Interviewer: A phenylalanine set among methionines marks the site on our target, an SCP2 domain-containing protein from Bacillota. The binder is an antibody Fv, with VH and VL each numbered sequentially.

Target: MTIAELLEKLKAQIAANPAKIANLKATYQFELTGEGGGTYHAVFDNGQYKIGEGPVENPGCTITMATSDFFALMERKLNPMAAFMSGKLKIRGDMGQAMKLHQLFS

Starting design: VH: EVQLVQSGAEVKKPGSSVKVSCKASGGSFSKYSASWVRQAPGQGLEWMGAIYRRYGFTNYAQKFQGRVTITADESTSTAYMELSSLRSEDTAVYYCARYDPGEEPPAYWGQGTLVTVSS VL: NFMLTQPHSVSESPGKTVTISCTRSSGNIDDNFVQWYQQRPGSAPTTVIYENNKRPSGVPDRFSGSIDSSSNSASLTISGLKTEDEADYYCQSDDFSLMIMIFGGGTKLTVL

The predicted pose of the binder on its target:
């Protein structure tokens, strides 16, 4: 799986159930380390969203993972609580916003 | 071997507070999370909250929000749970449990602390 | 958040096999690991199964855990039942989206 393929999947999931982001107002930064990675951002504003490459100013929440672990998490091959407890999934900033994001795509 | 040793039984009056300690020996404290779980007489296990040491993040069950405070002291390897505004239905055995994903098993339980709330 | 539903009680004869179910009310049972705890009267819980199907050192191999995605449930199976297996059994999982632990209501196992 590539980042581009993941983004298409996420956009399709949102389009299938737009109510999931209707009350979400948050700015996320993703720092994917290792091969195939990079920095990405997602901005949600009460039903509208924008996903882009590169850092964003003043993210409320920054999520850091190795790229391979991130794909394993999305493919349900990596247990999210175990990844969090082990430090494979690192969260900086608003923990509640990070948990809300997981709720949207679980 | 990791052991969790809790403070002794307490008898409390309604409206007071109790603070239960849970001391750990062995294992890594930088990855330490501690959950507090209670069990009223004849009842099941009820999760109260947890502290996630890696992030300094604490989360509480909605039922206890505003009455429970969970803390940890890394220098003494001790977690604490304080429950305020005690009522008779808070009579229970209070357990600490530790989750350490590098251990086998990754979860360990303390011996329990009986807190009796009586007028 | 979700609930984990267990039968209130089960009973079976020594030497037989019992299975205790743990059904998740919403979401997917596969989302987080399931643990099983044994509690004898007057004692703290002890782990008999962790991470769905793993046994801690010292737990007999007649204890096993499994996941059934189609019924959205976990199961604890105890074969070759012994009178010492008589206890309360709790399943537990996590709701990672809320960062909480969720316990089943518990099952009293009687060995007749």
């Amino acid at each position: 799986m590539t980042i581009a393929e993941l983004l298409e999947k996420l956009k399709a999931q949102i389009a299938a159930n737009p109510a999931k982001i209707a009350n979400l107002k948050a700015t996320y930064q993703f720092e994917l380390t290792g091969e195939g990675g990079g920095t990405y951002h997602a901005v949600f504003d009460n039903g509208q969203y924008k996903i882009g490459e590169g850092p964003v100013e003043n993210p409320g929440c920054t999520i850091t993972m190795a790229t391979s672990d991130f794909f394993a998490l999305m493919e349900r091959k990596l247990n999210p609580m175990a990844a969090f407890m082990s430090g494979k999934l690192k969260i900086r900033g608003d923990m509640g916003q990070a948990m809300k994001l997981h709720q949207l795509f679980s | 071997e990791v052991q969790l040793v809790q403070s002794g039984a307490e008898v409390k009056k309604p409206g007071s507070s109790v603070k239960v300690s849970c001391k750990a020996s062995g294992g890594s404290f930088s990855k330490y999370s501690a959950s507090w779980v209670r069990q009223a007489p004849g009842q099941g296990l009820e999760w109260m909250g947890a502290i996630y040491r890696r992030y300094g993040f604490t989360n509480y069950a909605q039922k206890f929000q505003g009455r429970v405070t969970i803390t940890a002291d890394e220098s003494t390897s001790t977690a604490y749970m304080e429950l305020s505004s005690l009522r008779s239905e808070d009579t229970a055995v209070y357990y600490c449990a530790r989750y350490d994903p590098g251990e086998e098993p990754p979860a360990y339980w303390g011996q329990g602390t009986l807190v009796t709330v009586s007028s | 958040n979700f609930m984990l539903t267990q039968p209130h009680s089960v009973s079976e004869s020594p030497g037989k096999t019992v299975t205790i179910s743990c059904t998740r009310s919403s979401g997917n049972i596969d989302d987080n690991f399931v643990q099983w705890y044994q509690q004898r009267p007057g004692s703290a819980p002890t782990t008999v199964i962790y991470e769905n199907n793993k046994r801690p050192s010292g737990v007999p191999d007649r204890f096993s855990g499994s996941i059934d995605s189609s019924s959205n449930s976990a199961s604890l199976t105890i074969s070759g039942l012994k009178t010492e297996d008589e206890a309360d059994y709790y399943c537990q999982s996590d709701d990672f989206s809320l960062m909480i632990m969720i316990f089943g209501g518990g099952t009293k196992l009687t060995v007749l």

How do the two meet?

Designer: All structures and effects here come from prediction, and real binding may differ. That phenylalanine, target Phe84, lies in a helical patch with Met81, Met85, Met95 and Met99. CDR-H2 and CDR-L3 supply most of the contacts, while VL Asp31 forms a salt bridge with target Arg76.

Interviewer: What happens with VH Tyr55 to Ile?

Designer: This CDR-H2 tyrosine hydrogen bonds to the backbone of target Phe84 and Leu89 and rests against Phe84 and Met95. The swap is predicted to be severely damaging, so the starting design remains the running best. No reliable pose emerges for the mutant. Isoleucine has neither the ring nor the hydroxyl, and losing them probably removes an anchor.

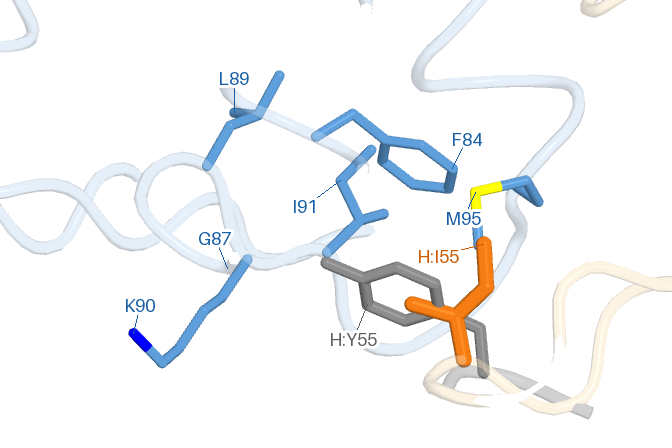
VH Tyr55 to Ile, laid onto the earlier pose, with the old side chain gray, the new one orange, and target residues including Phe84, Leu89 and Met95 blue. These views use one predicted model apiece and draw its polar contacts as dashes; the text goes by what most predictions agree on, which may be fewer bonds.

Interviewer: And VL Met99 to Leu, in CDR-L3?

Designer: The binder's methionine touches target Met81, Phe84 and Met99. This mutant is predicted to bind more tightly and becomes the running best. Leucine keeps those partners and adds target Met95. It is hydrophobic like methionine but less flexible, so it may fill this greasy patch while giving up less freedom of movement.

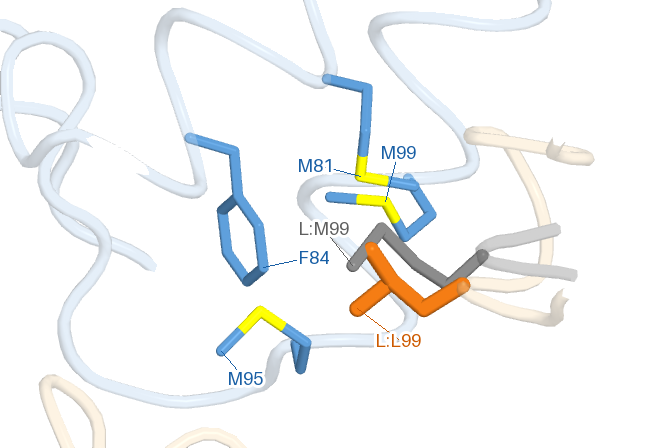
VL Met99 to Leu, with target Met81, Phe84, Met95 and Met99.

Interviewer: How does VH Tyr55 to Leu fare?

Designer: In the running best, the tyrosine still makes its backbone hydrogen bonds and lies against target Phe84, Lys90 and Met95. The mutant is predicted to bind far more weakly, and tyrosine stays. Leucine retains only the contact with target Phe84. Meanwhile, target Ser86 gains VH Arg54 as a neighbour and loses VH Pro101. Together with the isoleucine result, this suggests that hydrophobic bulk alone cannot replace the tyrosine's reach and hydrogen bonding.

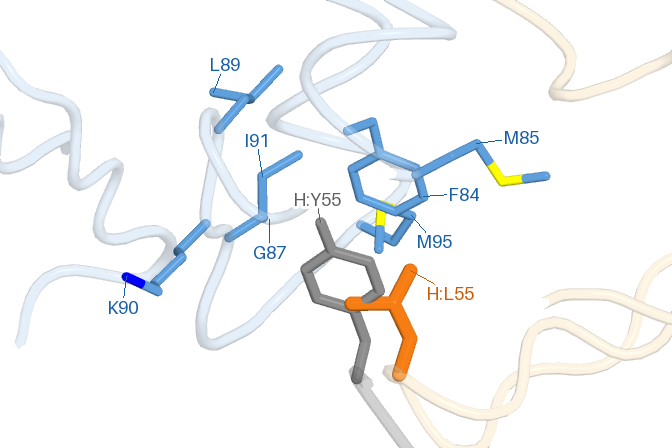
VH Tyr55 to Leu, with target residues including Phe84, Leu89, Lys90 and Met95.

Interviewer: What about VH Tyr52 to Phe?

Designer: That CDR-H2 ring sits against target Phe84 and Met85. Removing its hydroxyl is predicted to be damaging, and the running best stands. Phenylalanine touches the same residues, while VH Phe57 picks up target Phe84 and VH Tyr99 picks up target Ala82. These contacts don't explain the setback.

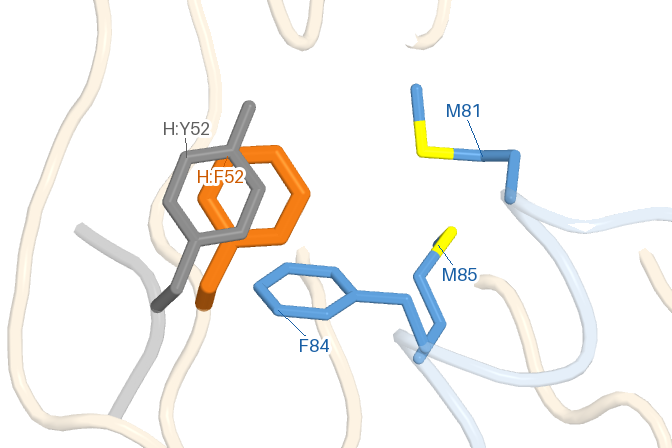
VH Tyr52 to Phe, with target Met81, Phe84 and Met85.

Interviewer: What does VL Leu99 to Thr do?

Designer: The leucine nestles among target Met81, Phe84, Met95 and Met99. Much weaker binding is predicted, so leucine is kept. Threonine only grazes target Met81, Phe84 and Met99. VH Ser33 and Tyr99 also lose target Met85, and VH Pro101 trades target Ser86 for Met81. A short, polar side chain probably leaves the hydrophobic patch underfilled, with effects that spread to the other chain.

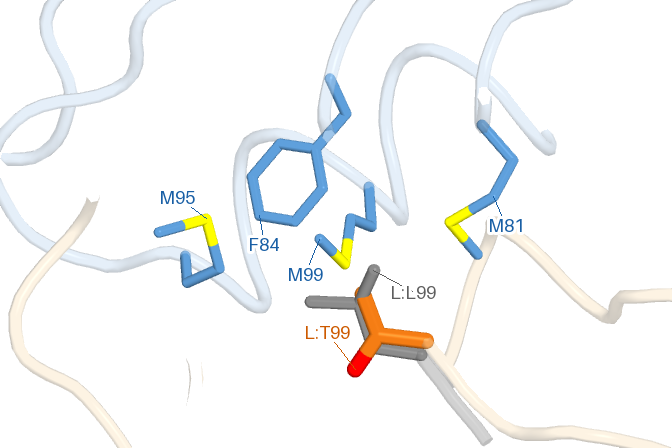
VL Leu99 to Thr, beside target Met81, Phe84, Met95 and Met99.

Interviewer: And VH Ala107 to Trp?

Designer: This CDR-H3 alanine has no consistent contact with the target. The swap is predicted to be advantageous and joins VL Leu99 in the running best. Tryptophan reaches target Met85. Its broad ring likely spans a gap that a methyl group cannot, and aromatic faces are good partners for methionine's polarizable sulfur.

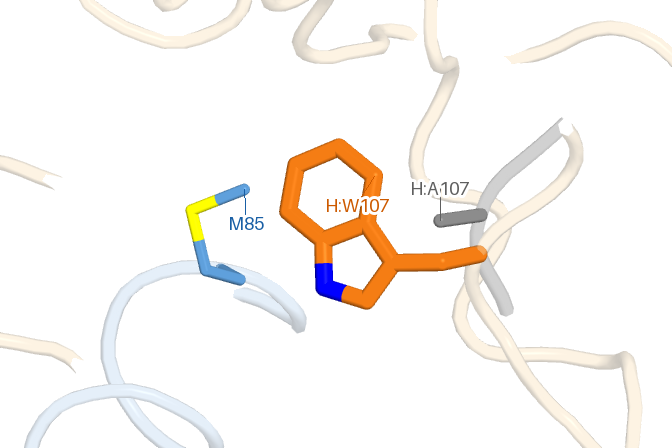
VH Ala107 to Trp, with target Met85.

Interviewer: What comes of combining VH Tyr52 to Phe, VH Arg54 to Asp and VL Met101 to Phe?

Designer: Beforehand, VH Tyr52 touches target Phe84 and Met85. VH Arg54, in the same loop, hydrogen bonds to the backbone of target Ser86 and leans on Gly87. VL Met101, in CDR-L3, makes no lasting contact. The mutant is predicted to bind more tightly, and all three swaps carry forward.

VH Phe52 keeps the tyrosine's partners, VH Asp54 has no stable hold on the target, and VL Phe101 meets target Met81 and Met85. VH Arg53 now touches target Ser86, while VH Tyr55 loses its backbone hydrogen bonds and its contact with target Met95. The new ring against the methionines is a plausible source of the gain, but the swaps arrive together, so none can take the credit.

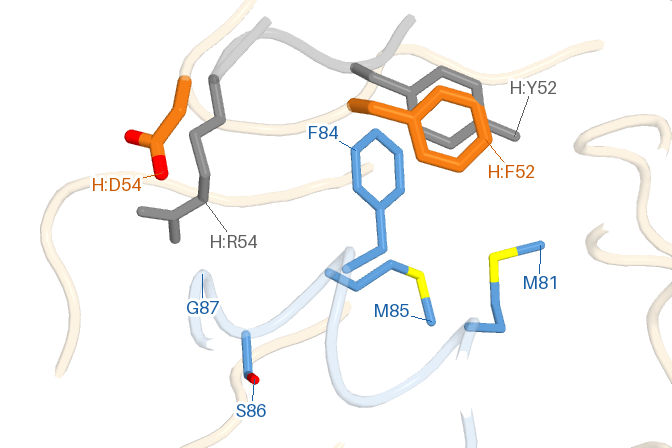
VH Tyr52 to Phe and VH Arg54 to Asp, with target residues including Phe84, Met85, Ser86 and Gly87.

Interviewer: How about VH Tyr99 to Phe with VL Asp94 to Asn and VL Asp95 to Lys?

Designer: VH Tyr99, in CDR-H3, contacts target Met85. In CDR-L3, VL Asp94 rests on target Met81, which VL Asp95 just brushes. This combination is predicted to be damaging and is dropped. VH Phe99 touches target Met85 and Ser86, VL Asn94 stays on target Met81, and VL Lys95 finds no regular partner. VH Arg53 loses its packing against target Ser86, and the salt bridge from VL Asp31 to target Arg76 disappears. Making VL more positive may disfavor its approach to that arginine, though no single swap can be blamed.

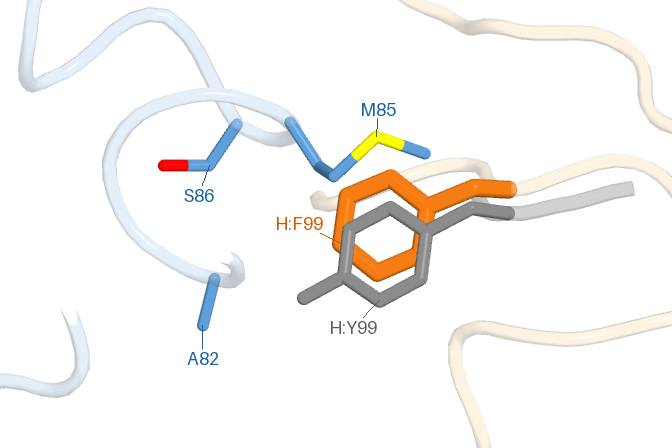
VH Tyr99 to Phe, with target Ala82, Met85 and Ser86.

Interviewer: What does the reversal, VH Phe52 to Tyr, show?

Designer: The phenylalanine lies against target Phe84 and Met85. Restoring the hydroxyl is predicted to be tolerated, with about the same result, and the running best keeps phenylalanine. Tyrosine holds target Phe84 but not Met85. Since tyrosine is preferred in the earlier background, the hydroxyl's value seems to depend on its surroundings. The gain from the three combined swaps therefore probably comes from VH Asp54, VL Phe101 or both.

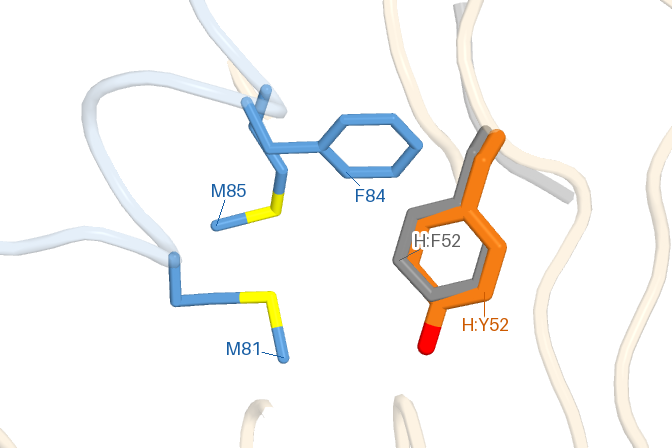
VH Phe52 to Tyr, with target Met81, Phe84 and Met85.

Interviewer: And VL Asn32 to Ser, in CDR-L1?

Designer: The asparagine only skims target Asn79. Predicted binding is essentially unchanged, and the swap is not adopted. Serine skims the same residue. Elsewhere, VH Tyr55 replaces VH Phe57 against target Met95, and VH Tyr99 gains target Ala82. With so light a contact, either small polar side chain probably contributes little.

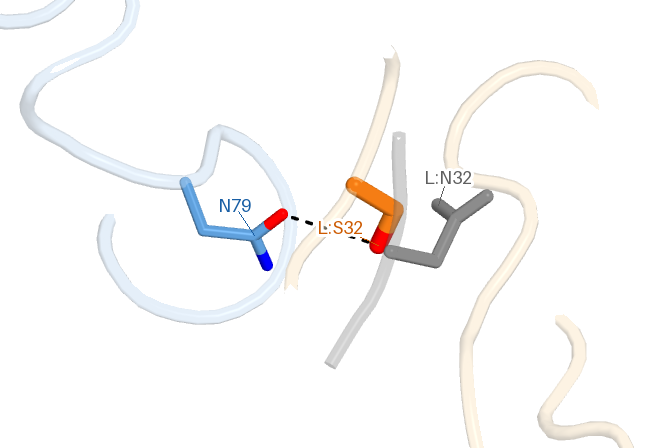
VL Asn32 to Ser, with target Asn79.

Interviewer: What follows from VH Tyr55 to Val, VH Tyr99 to Trp and VL Phe101 to Val together?

Designer: VH Tyr55 has no persistent contact by now, VH Tyr99 touches target Met85, and VL Phe101 touches target Met81 and Met85. This mutant is predicted to bind far more weakly, so none of it is kept. VH Val55 faintly contacts target Ile91, Arg92 and Met95. VH Trp99 covers target Ala82 and Met85, and VH Ser33 gains a hydrogen bond to that methionine's backbone. VL Val101, however, no longer engages the target. Losing that ring could be costly, but either VH swap may contribute too.

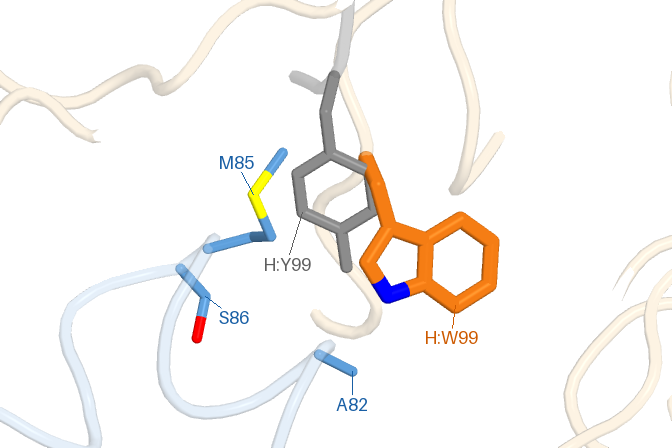
VH Tyr99 to Trp, with target Ala82, Met85 and Ser86.

Interviewer: How does VH Phe52 to Leu compare?

Designer: The ring's partners are target Phe84 and Met85. Replacing it is predicted to be damaging, and phenylalanine stays. Leucine reaches both residues, so the contacts alone offer no explanation. Because tyrosine is tolerated in this background, a flat aromatic face may simply fit better than a branched chain.

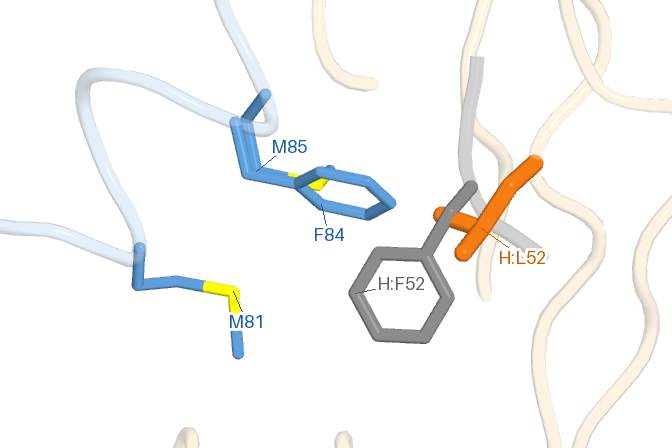
VH Phe52 to Leu, with target Met81, Phe84 and Met85.

Interviewer: What about VL Phe96 to His?

Designer: This CDR-L3 ring sits among target Pro80, Met81, Phe84, Leu89, Met99 and His102. The mutant is predicted to bind more weakly and is set aside. Histidine keeps target Pro80, Met81 and His102, even hydrogen bonding to the last, but loses Phe84, Leu89 and Met99. The new bond apparently cannot repay the hydrophobic contact that a smaller, more polar ring gives up.

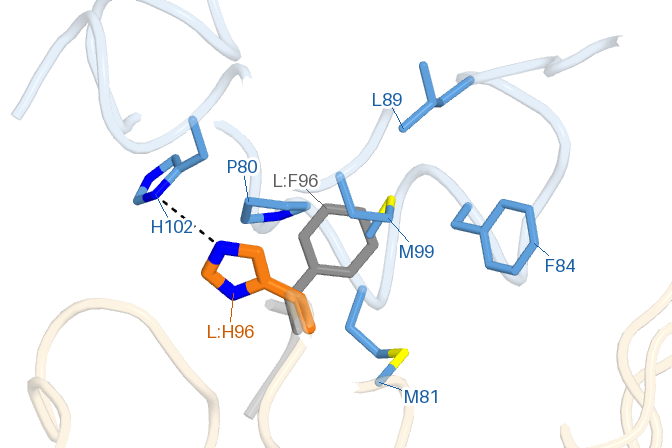
VL Phe96 to His, with target Pro80, Met81, Phe84, Leu89, Met99 and His102.

Interviewer: And VL Phe33 to Glu?

Designer: In the running best, this CDR-L1 residue rests on target Asn79. The swap is predicted to be tolerated, with no clear difference, so the running best stays as it is. Glutamate contacts the same asparagine. That such different side chains both serve suggests that this polar part of the site has little need for a ring.

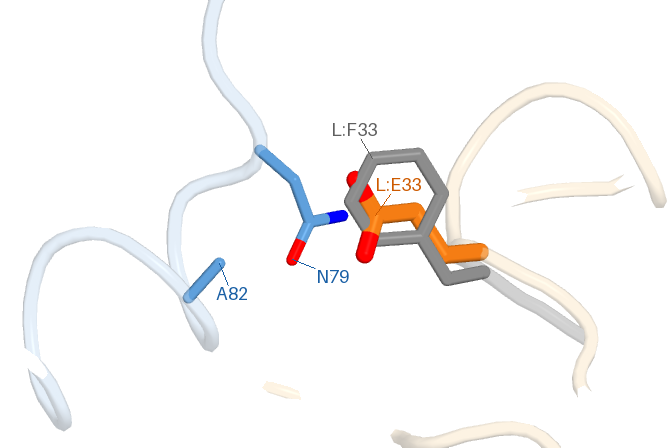
VL Phe33 to Glu, with target Asn79 and Ala82.

Interviewer: What happens with VH Tyr55 to Val, VL Asp94 to Val and VL Ile100 to Pro?

Designer: VH Tyr55 lacks a regular partner, VL Asp94 lies against target Met81, and VL Ile100, also in CDR-L3, grazes that methionine. Together the swaps are predicted to be severely damaging, and they are discarded. The mutant cannot be placed reliably on the target, so there are no new contacts to read. Proline restricts the backbone and could distort the loop carrying VL Phe96, Leu99 and Phe101, but its effect cannot be separated from those of the valines.

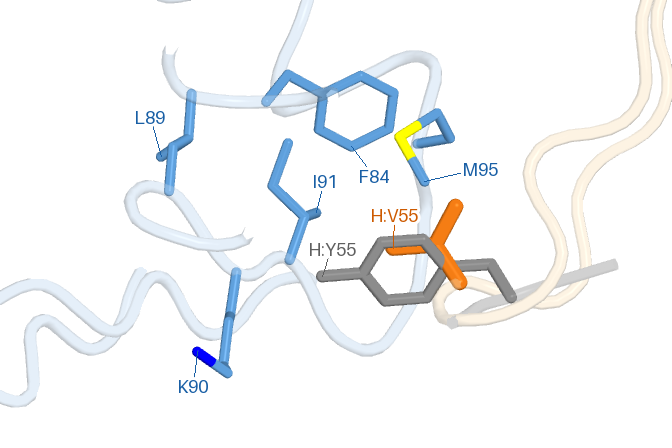
VH Tyr55 to Val, laid onto the earlier pose, with target residues including Phe84, Leu89 and Met95.

Interviewer: Which design is best overall?

Designer: It carries VH Tyr52 to Phe, Arg54 to Asp and Ala107 to Trp, plus VL Met99 to Leu and Met101 to Phe. It is predicted to bind far more tightly than the start, and its interface is modelled with confidence.

Final design: VH: EVQLVQSGAEVKKPGSSVKVSCKASGGSFSKYSASWVRQAPGQGLEWMGAIFRDYGFTNYAQKFQGRVTITADESTSTAYMELSSLRSEDTAVYYCARYDPGEEPPWYWGQGTLVTVSS VL: NFMLTQPHSVSESPGKTVTISCTRSSGNIDDNFVQWYQQRPGSAPTTVIYENNKRPSGVPDRFSGSIDSSSNSASLTISGLKTEDEADYYCQSDDFSLLIFIFGGGTKLTVL

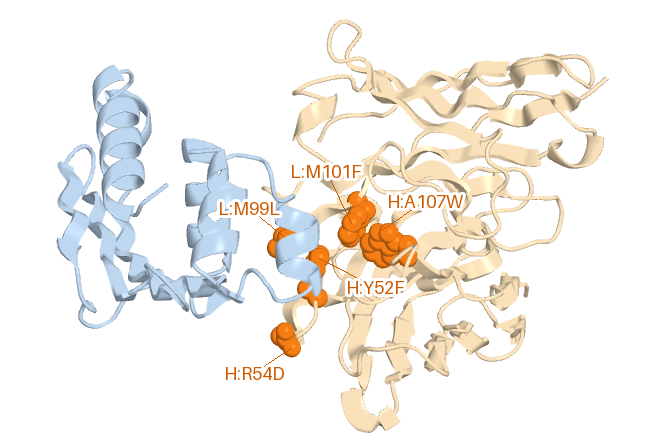
The whole final complex, with the target pale blue, the binder pale orange, and side chains that differ from the start as orange spheres.

Interviewer: So what does this target want from a binder?

Designer: The predictions favor aromatic and other hydrophobic side chains around target Phe84 and its neighbouring methionines. In VL, that means phenylalanine at 96 and leucine at 99. Phenylalanine at 101 also appears to suit target Met81 and Met85, though it is never changed alone. In VH, they favor tryptophan at 107, joining Ser33 and Tyr99 around target Met85, and an aromatic ring at 52. VL positions 32 and 33 look more permissive, while the salt bridge from VL Asp31 to target Arg76 seems worth preserving.

They disfavor smaller, polar side chains at VL 96 and 99, even where a hydrogen bond is gained, and suggest caution with proline or added positive charge in CDR-L3. Tyrosine remains the safer choice at VH 55. It has no steady contact in the final design, but every mutant with an aliphatic residue there, alone or with other swaps, is predicted to bind far more weakly.